Target, a HIT domain-containing protein from Actinomycetes: MWWTDEQWSELIDPARCGMCGDAHLEENEHSILVGSTEATYFRLVRNQAHAGYSVVILREHVTDLDRLDALQLNAFWHDVQRAGKAVGAAFTPRKIDYLVMGHRAPHLHCHVFPQHRDDDPLRNVDIAEGPVYLSASELDGSVAALRETWRDFA

Starting minibinder: MISPEEFSRLVRRLIFEKVKRGENPLPVLEAIIEILEAAGEEELADVAEDIYEGFSSPDFYRPRR

Modelled complex:
Amino acid sequence: MWWTDEQWSELIDPARCGMCGDAHLEENEHSILVGSTEATYFRLVRNQAHAGYSVVILREHVTDLDRLDALQLNAFWHDVQRAGKAVGAAFTPRKIDYLVMGHRAPHLHCHVFPQHRDDDPLRNVDIAEGPVYLSASELDGSVAALRETWRDFA
Amino acid sequence: MISPEEFSRLVRRLIFEKVKRGENPLPVLEAIIEILEAAGEEELADVAEDIYEGFSSPDFYRPRR
Repeated sequence: MWWTDEQWSELIDPARCGMCGDAHLEENEHSILVGSTEATYFRLVRNQAHAGYSVVILREHVTDLDRLDALQLNAFWHDVQRAGKAVGAAFTPRKIDYLVMGHRAPHLHCHVFPQHRDDDPLRNVDIAEGPVYLSASELDGSVAALRETWRDFA
Repeated sequence: MISPEEFSRLVRRLIFEKVKRGENPLPVLEAIIEILEAAGEEELADVAEDIYEGFSSPDFYRPRR
């Protein structure tokens, strides 16, 4: 059963939106800030079942891809492309899957989901896989590596 | 007696500390839910289930107050 009208209205309300509240923070329960532009935040997701799994979150509270004007659309996808280059350089995946989904978190964001040698190519993308969390030192290392490659592709 | 709100805060704090240590909090949450259901603590079990859903469904960002 889909969200009630009340539930959905809370998810799409910029005053109530969880991403509006935490996407800018150095760290939150979902992810660690890697970098930002005027358009987006780029964050390493704490669940590292697929090493390098990251997210690009639009700064502005826009709830659908098709509501972006041309300048916002270009900036969003440019930042997604930059994120993919950064993840590719830092984590050397075989392939990166990009997913824009919004039925649980309507605030526009793109998952940057790496596929590695040991991953099952016939498994559907499952961002809940695992979860696999890194120790504090491992997480710091991954964030530092990704910050470096993110800067490289500025 | 612990309120649902206080219970939620304590559970979230506990499991977030586990996440920061690189530990998977879901087995602990499953155990908490099982115990609460067995004890007939339906409201607290619902709170724990809600937290479990948030960690098992990582693309769900809870609405802020």

All structures and binding effects described here are computed predictions, not measurements.

## Design 1

Problem: Does S57→E + F60→K + Y61→T + P63→W in the binder improve binding to the target?

Solution: No, predicted binding is worse, so the starting binder remains the parent. In the parent, F60 rests against target W3 and R104, Y61 against target G18, M19, D22 and H30, and P63 against target E10 and L11. The variant cannot be placed reliably. Losing the rings at 60 and 61 may be responsible.

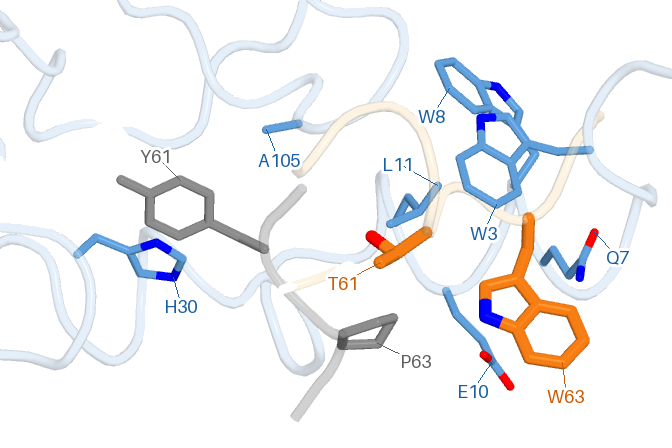
Y61→T + P63→W overlaid on the parent's pose near target W3, E10, L11 and H30, with old side chains gray, new ones orange and target residues blue. Throughout, dashed lines are the polar contacts of just the one model drawn; the description keeps to bonds found in a majority of the models.

## Design 2

Problem: Does S57→T weaken or strengthen the binder's grip?

Solution: It strengthens the predicted grip, and this design becomes the parent. In helix 3, serine only grazes target R104, whereas threonine packs against it, probably helped by its extra methyl group. Binder P58 also gains a backbone hydrogen bond to target R104, K20 a salt bridge to target E27, and D59 contact with target M101.

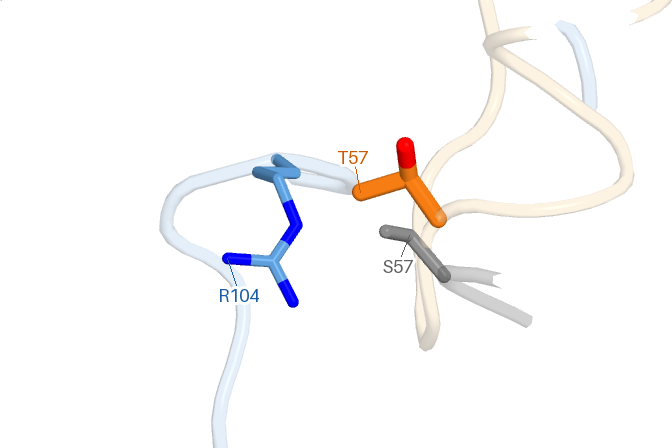
S57→T beside target R104.

## Design 3

Problem: What is the likely effect of K20→R + E23→R + G54→E + D59→Y?

Solution: Likely a large loss in binding, with no dependable pose. The parent's loop residue D59 hydrogen-bonds to target H109 and H111. A bulky tyrosine may be unable to replace that compact carboxylate, though the other mutations could contribute.

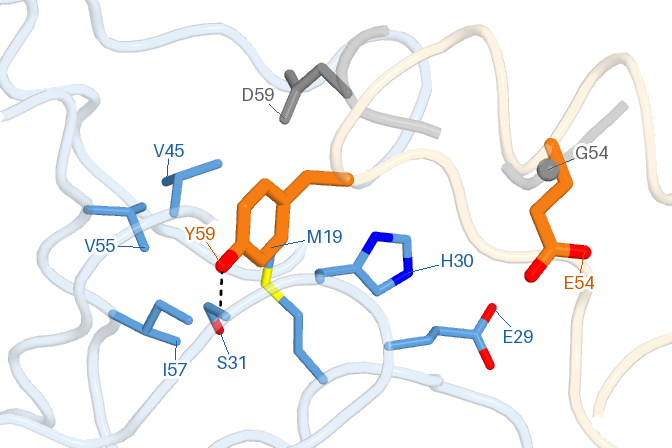
G54→E + D59→Y with target residues including M19, E29 and H30.

## Design 4

Problem: Does F55→N do anything to binding at all?

Solution: Yes, it greatly weakens predicted binding. F55, in helix 3, lies against target Y133, and the asparagine variant has no reliable placement. A small polar amide probably cannot supply the packing surface of a ring.

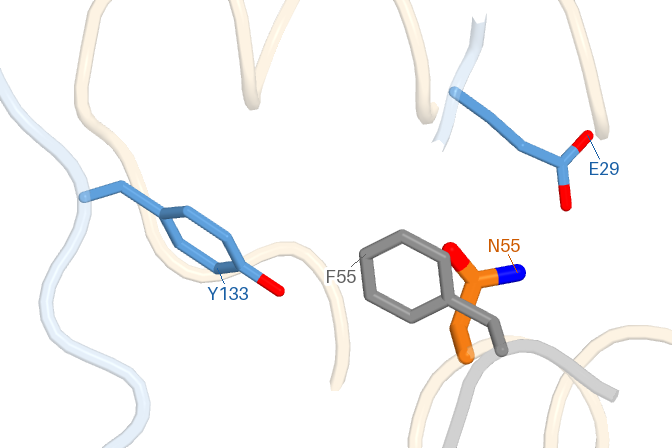
F55→N with target E29 and Y133.

## Design 5

Problem: The F16→L + K20→G + R21→K + R64→E variant and the parent bind about equally. True or false?

Solution: False; the variant is predicted to bind far worse, and its pose is uncertain. In the parent, F16 contacts target N28 and E29, K20 pairs with target E27, and R64 hydrogen-bonds to the backbone of target C17. Glycine cannot form the salt bridge and glutamate lacks arginine's donor groups, so either loss might contribute.

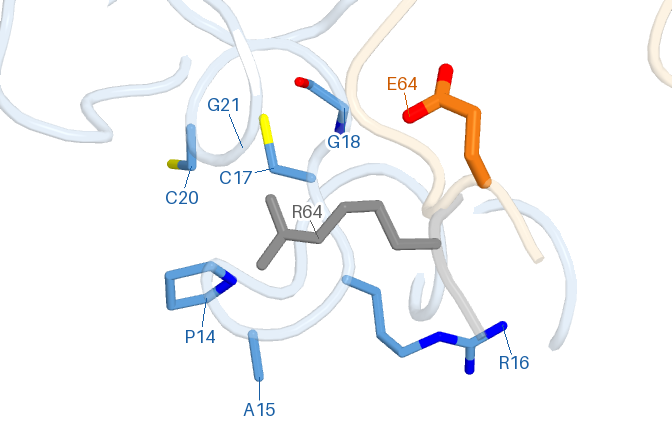
R64→E overlaid on the parent's pose near target R16, C17 and G18.

## Design 6

Problem: Does K18→Y + G54→S + P58→G + R62→P improve binding?

Solution: Yes, predicted binding improves greatly, making this the new parent. The mutated residues' contacts do not explain why. Y18 has no steady partner, S54 only brushes target H30, and P62, like the arginine, skims target R16 and G18. G58 loses proline's backbone hydrogen bond to target R104 and most of its packing on target I127 and A128.

Elsewhere, binder V19, N24 and P25 gain packing on target E29, P131 and Y133 respectively, while the salt bridge to target E27 and the contact with target M101 disappear. The binder may be settling differently, but no single mutation can take the credit.

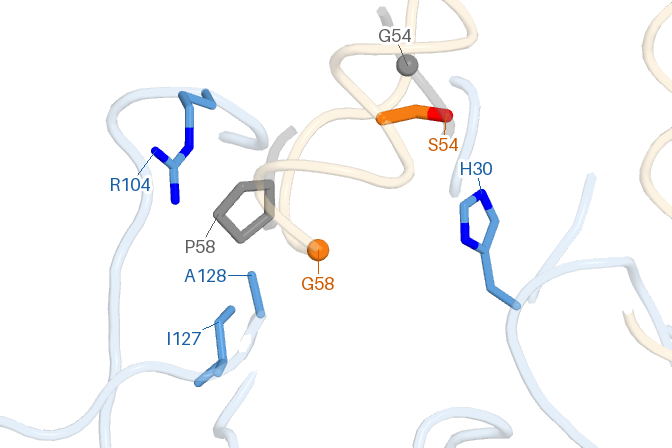
G54→S + P58→G with target H30, R104, I127 and A128.

## Design 7

Problem: Would K20→R + F55→H loosen or tighten the hold on the target?

Solution: It tightens the predicted hold, and both mutations carry forward. In helix 1, R20 forms a salt bridge with target E27, where the parent's lysine only grazes target R46 and A136. H55 keeps phenylalanine's packing on target E29 and H30 and adds a hydrogen bond to that glutamate, suggesting that a polar ring suits this patch. Binder D59 also gains a backbone hydrogen bond to target R104.

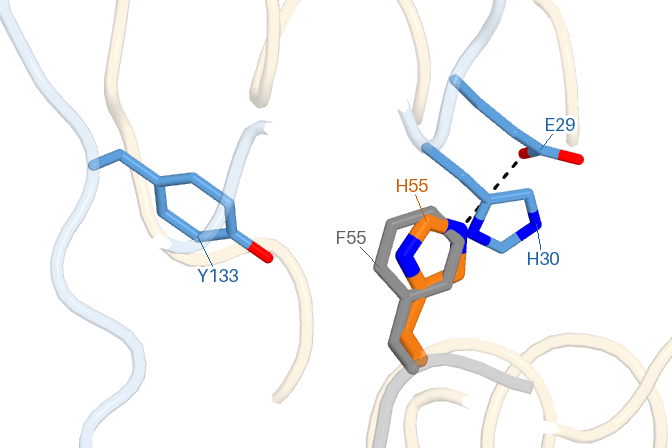
F55→H with target E29, H30 and Y133.

## Design 8

Problem: What is F60→P likely to do?

Solution: It likely causes a large loss in binding. Phenylalanine packs against target W3 and R104, while proline instead contacts target H30 and makes a backbone hydrogen bond to it. Neighbouring binder D59 loses its hydrogen bonds to target R104 and H111. Proline probably both removes useful surface and reshapes the loop.

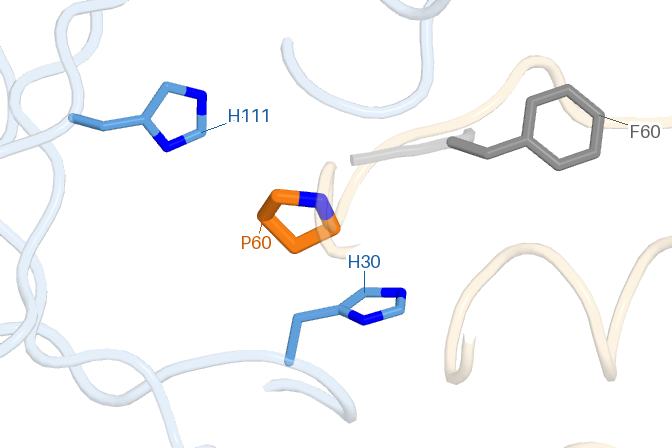
F60→P near target H30 and H111, with the parent overlaid on the new pose.

## Design 9

Problem: Does R20→D + S54→Y + D59→H + R64→D affect binding at all?

Solution: Yes, predicted binding is far weaker, and no trustworthy pose emerges. Aspartate at 20 could repel target E27, which the parent's arginine attracts. The mutations also replace the carboxylate that bonds to target H109 and H111 and the arginine that bonds to the backbone of target A15 and C17, so several causes are plausible.

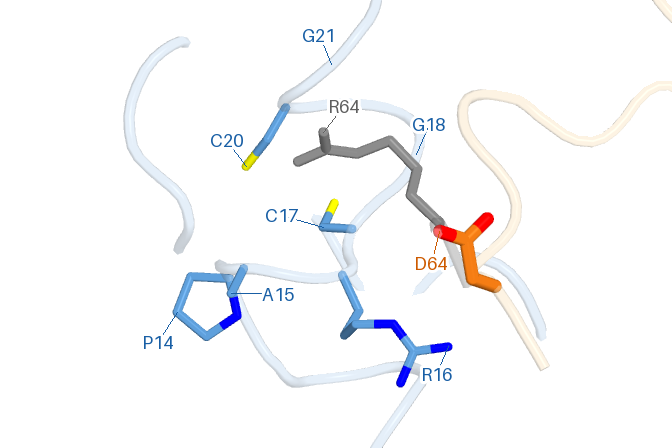
R64→D overlaid on the parent's pose near target A15, R16 and C17.

## Design 10

Problem: N24→Y + S56→N + D59→L + F60→N leaves binding about equal to the parent's. True or false?

Solution: False; modelled binding is far worse, with no convincing placement. Leucine cannot reproduce D59's hydrogen bonds to the target histidines, and asparagine lacks the ring that F60 lays against target W3 and R104. Changing N24, which contacts target Y133, may also matter.

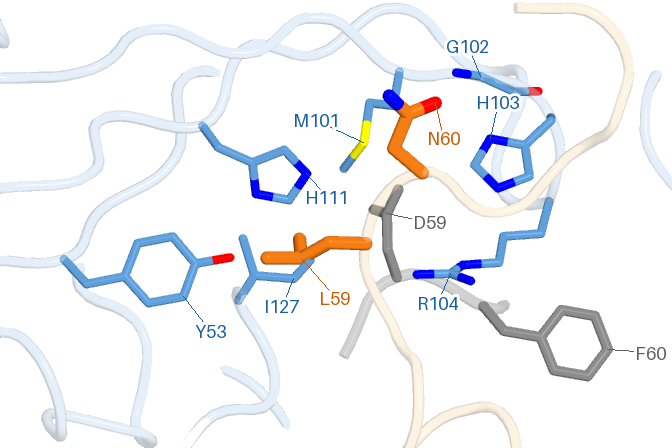
D59→L + F60→N overlaid on the parent's pose near target M101, R104, H111 and I127.

## Design 11

Problem: Does R12→Q improve binding?

Solution: No, it makes predicted binding far worse. R12, in helix 1, forms a salt bridge with target E29, and the glutamine variant cannot be positioned with confidence. Because glutamine is polar but shorter and neutral, arginine's charge and reach probably matter here.

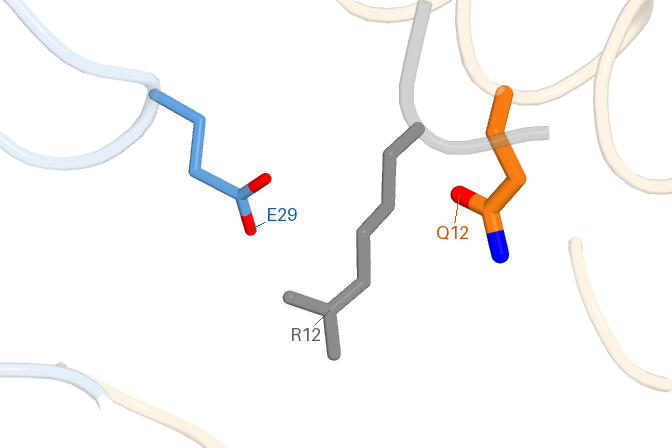
R12→Q beside target E29.

## Design 12

Problem: Does H55→Q + R64→W weaken or strengthen the grip?

Solution: It sharply weakens the predicted grip, leaving the pose unresolved. Glutamine removes the ring lying on target E29 and H30, echoing F55→N. Tryptophan is unlikely to match R64's hydrogen bonds to the backbone of target A15 and C17. Either mutation could be responsible.

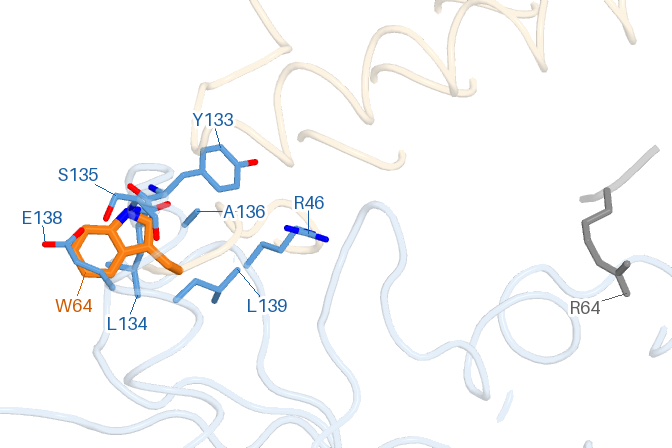
R64→W overlaid on the parent's pose, with target residues including R46, Y133 and L134.

## Design 13

Problem: What is the likely effect of S56→Q + D59→S?

Solution: Likely a large loss in binding. Position 56 only grazes target A128 with either side chain. S59 hydrogen-bonds to target R104 but lacks aspartate's bonds to target H109 and H111 and its packing on target I127. These losses make D59→S the likelier cause, although it is not tested alone.

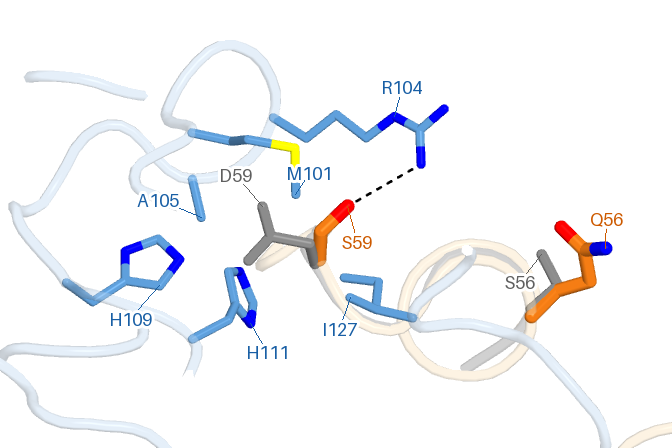
S56→Q + D59→S with target R104, H109, H111 and I127.

## Design 14

Problem: Does F16→L + S56→A do anything to binding?

Solution: Yes, it strengthens predicted binding, and this design becomes the parent. The contacts offer no clear reason. In helix 1, L16 only brushes target E27, N28 and E29, where phenylalanine packs, and A56 skims target A128 just as serine does. Binder V19 also loses packing on target E29, and D59 its backbone bond to target R104. Alanine might stabilize helix 3, but that is conjecture.

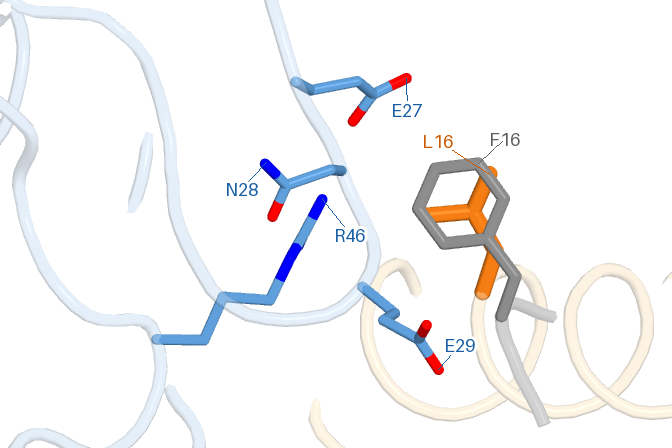
F16→L with target E27, N28, E29 and R46.

## Design 15

Problem: The R20→I + I51→N + D59→H + Y61→L variant binds about as well as the parent. True or false?

Solution: False; it is predicted to bind far worse, in a different pose. I20 touches target N74 instead of pairing with target E27, and H59 has no steady partner. L61 leaves the patch that tyrosine covers, formed by target G18, M19, H30 and A105. Losing several anchors together probably displaces the binder.

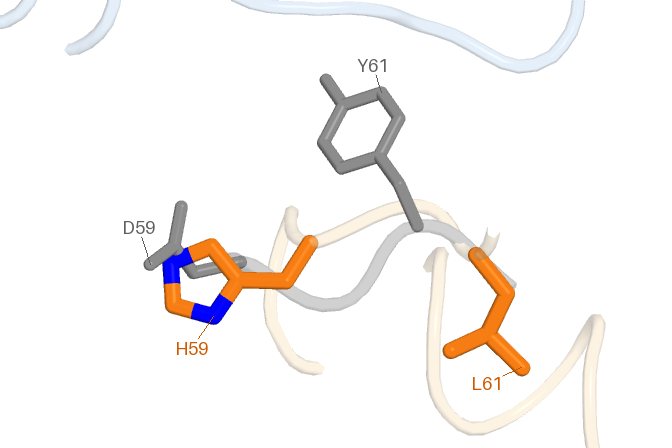
D59→H + Y61→L with the parent overlaid on the new pose and no target residue close enough to draw.

## Design 16

Problem: Does T57→S + G58→L improve binding?

Solution: No, predicted binding is far worse. S57 loosens threonine's packing on target R104. L58 packs against target N47, I127 and A128, where glycine makes little contact, and binder L26 and D59 gain contacts with target P131 and M101 respectively. Reversing the favorable S57→T or restricting the flexible loop may outweigh this added packing.

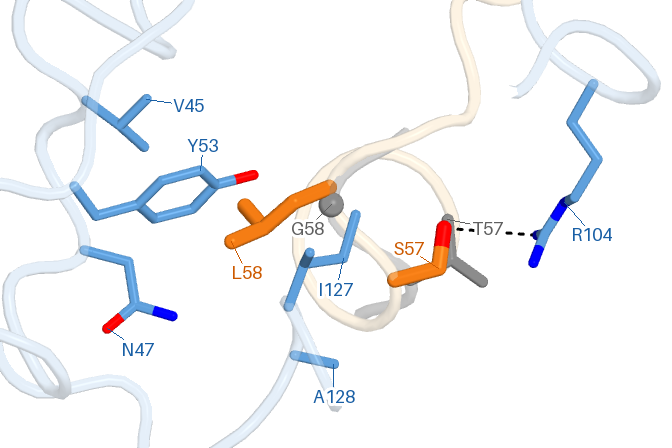
T57→S + G58→L with target N47, R104, I127 and A128.

## What the predictions favor

Design 14 is the best overall, with a confidently modelled interface and far better predicted binding than the start. It carries F16→L + K18→Y + K20→R + G54→S + F55→H + S56→A + S57→T + P58→G + R62→P.

Final sequence: MISPEEFSRLVRRLILEYVRRGENPLPVLEAIIEILEAAGEEELADVAEDIYESHATGDFYPPRR

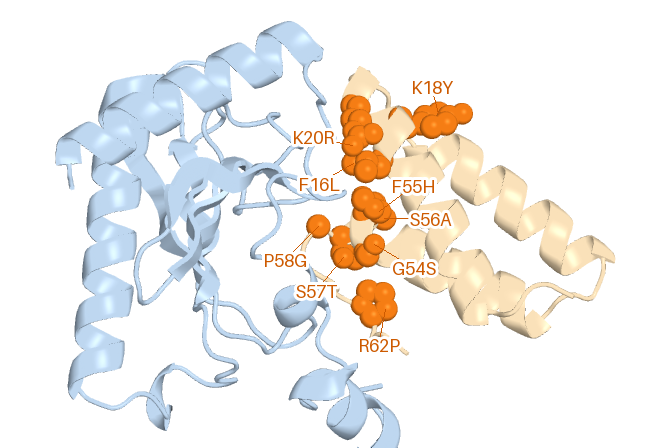
The final complex, with the target pale blue, the binder pale orange and side chains that differ from the start as orange spheres.

On the binder's helices, the predictions favor arginines at 12 and 20 facing acidic target E29 and E27. They also favor a ring at 55, where histidine can hydrogen-bond to target E29, and threonine at 57 against target R104. Binder V19, N24 and P25 add packing around target Y133.

In the terminal loop, they favor aspartate at 59 for target H109 and H111, an aromatic residue at 60 for target W3 and R104, and another at 61 for target M19 and H30. Binder P63 and R64 extend the interface to target E10, L11 and R16 through G18.

Avoid neutralizing 12, removing the rings at 55 or 60, or pairing serine at 57 with leucine at 58. Every design replacing D59, Y61 or R64 also has worse predicted binding, though always alongside other mutations, so keeping them is the safer choice.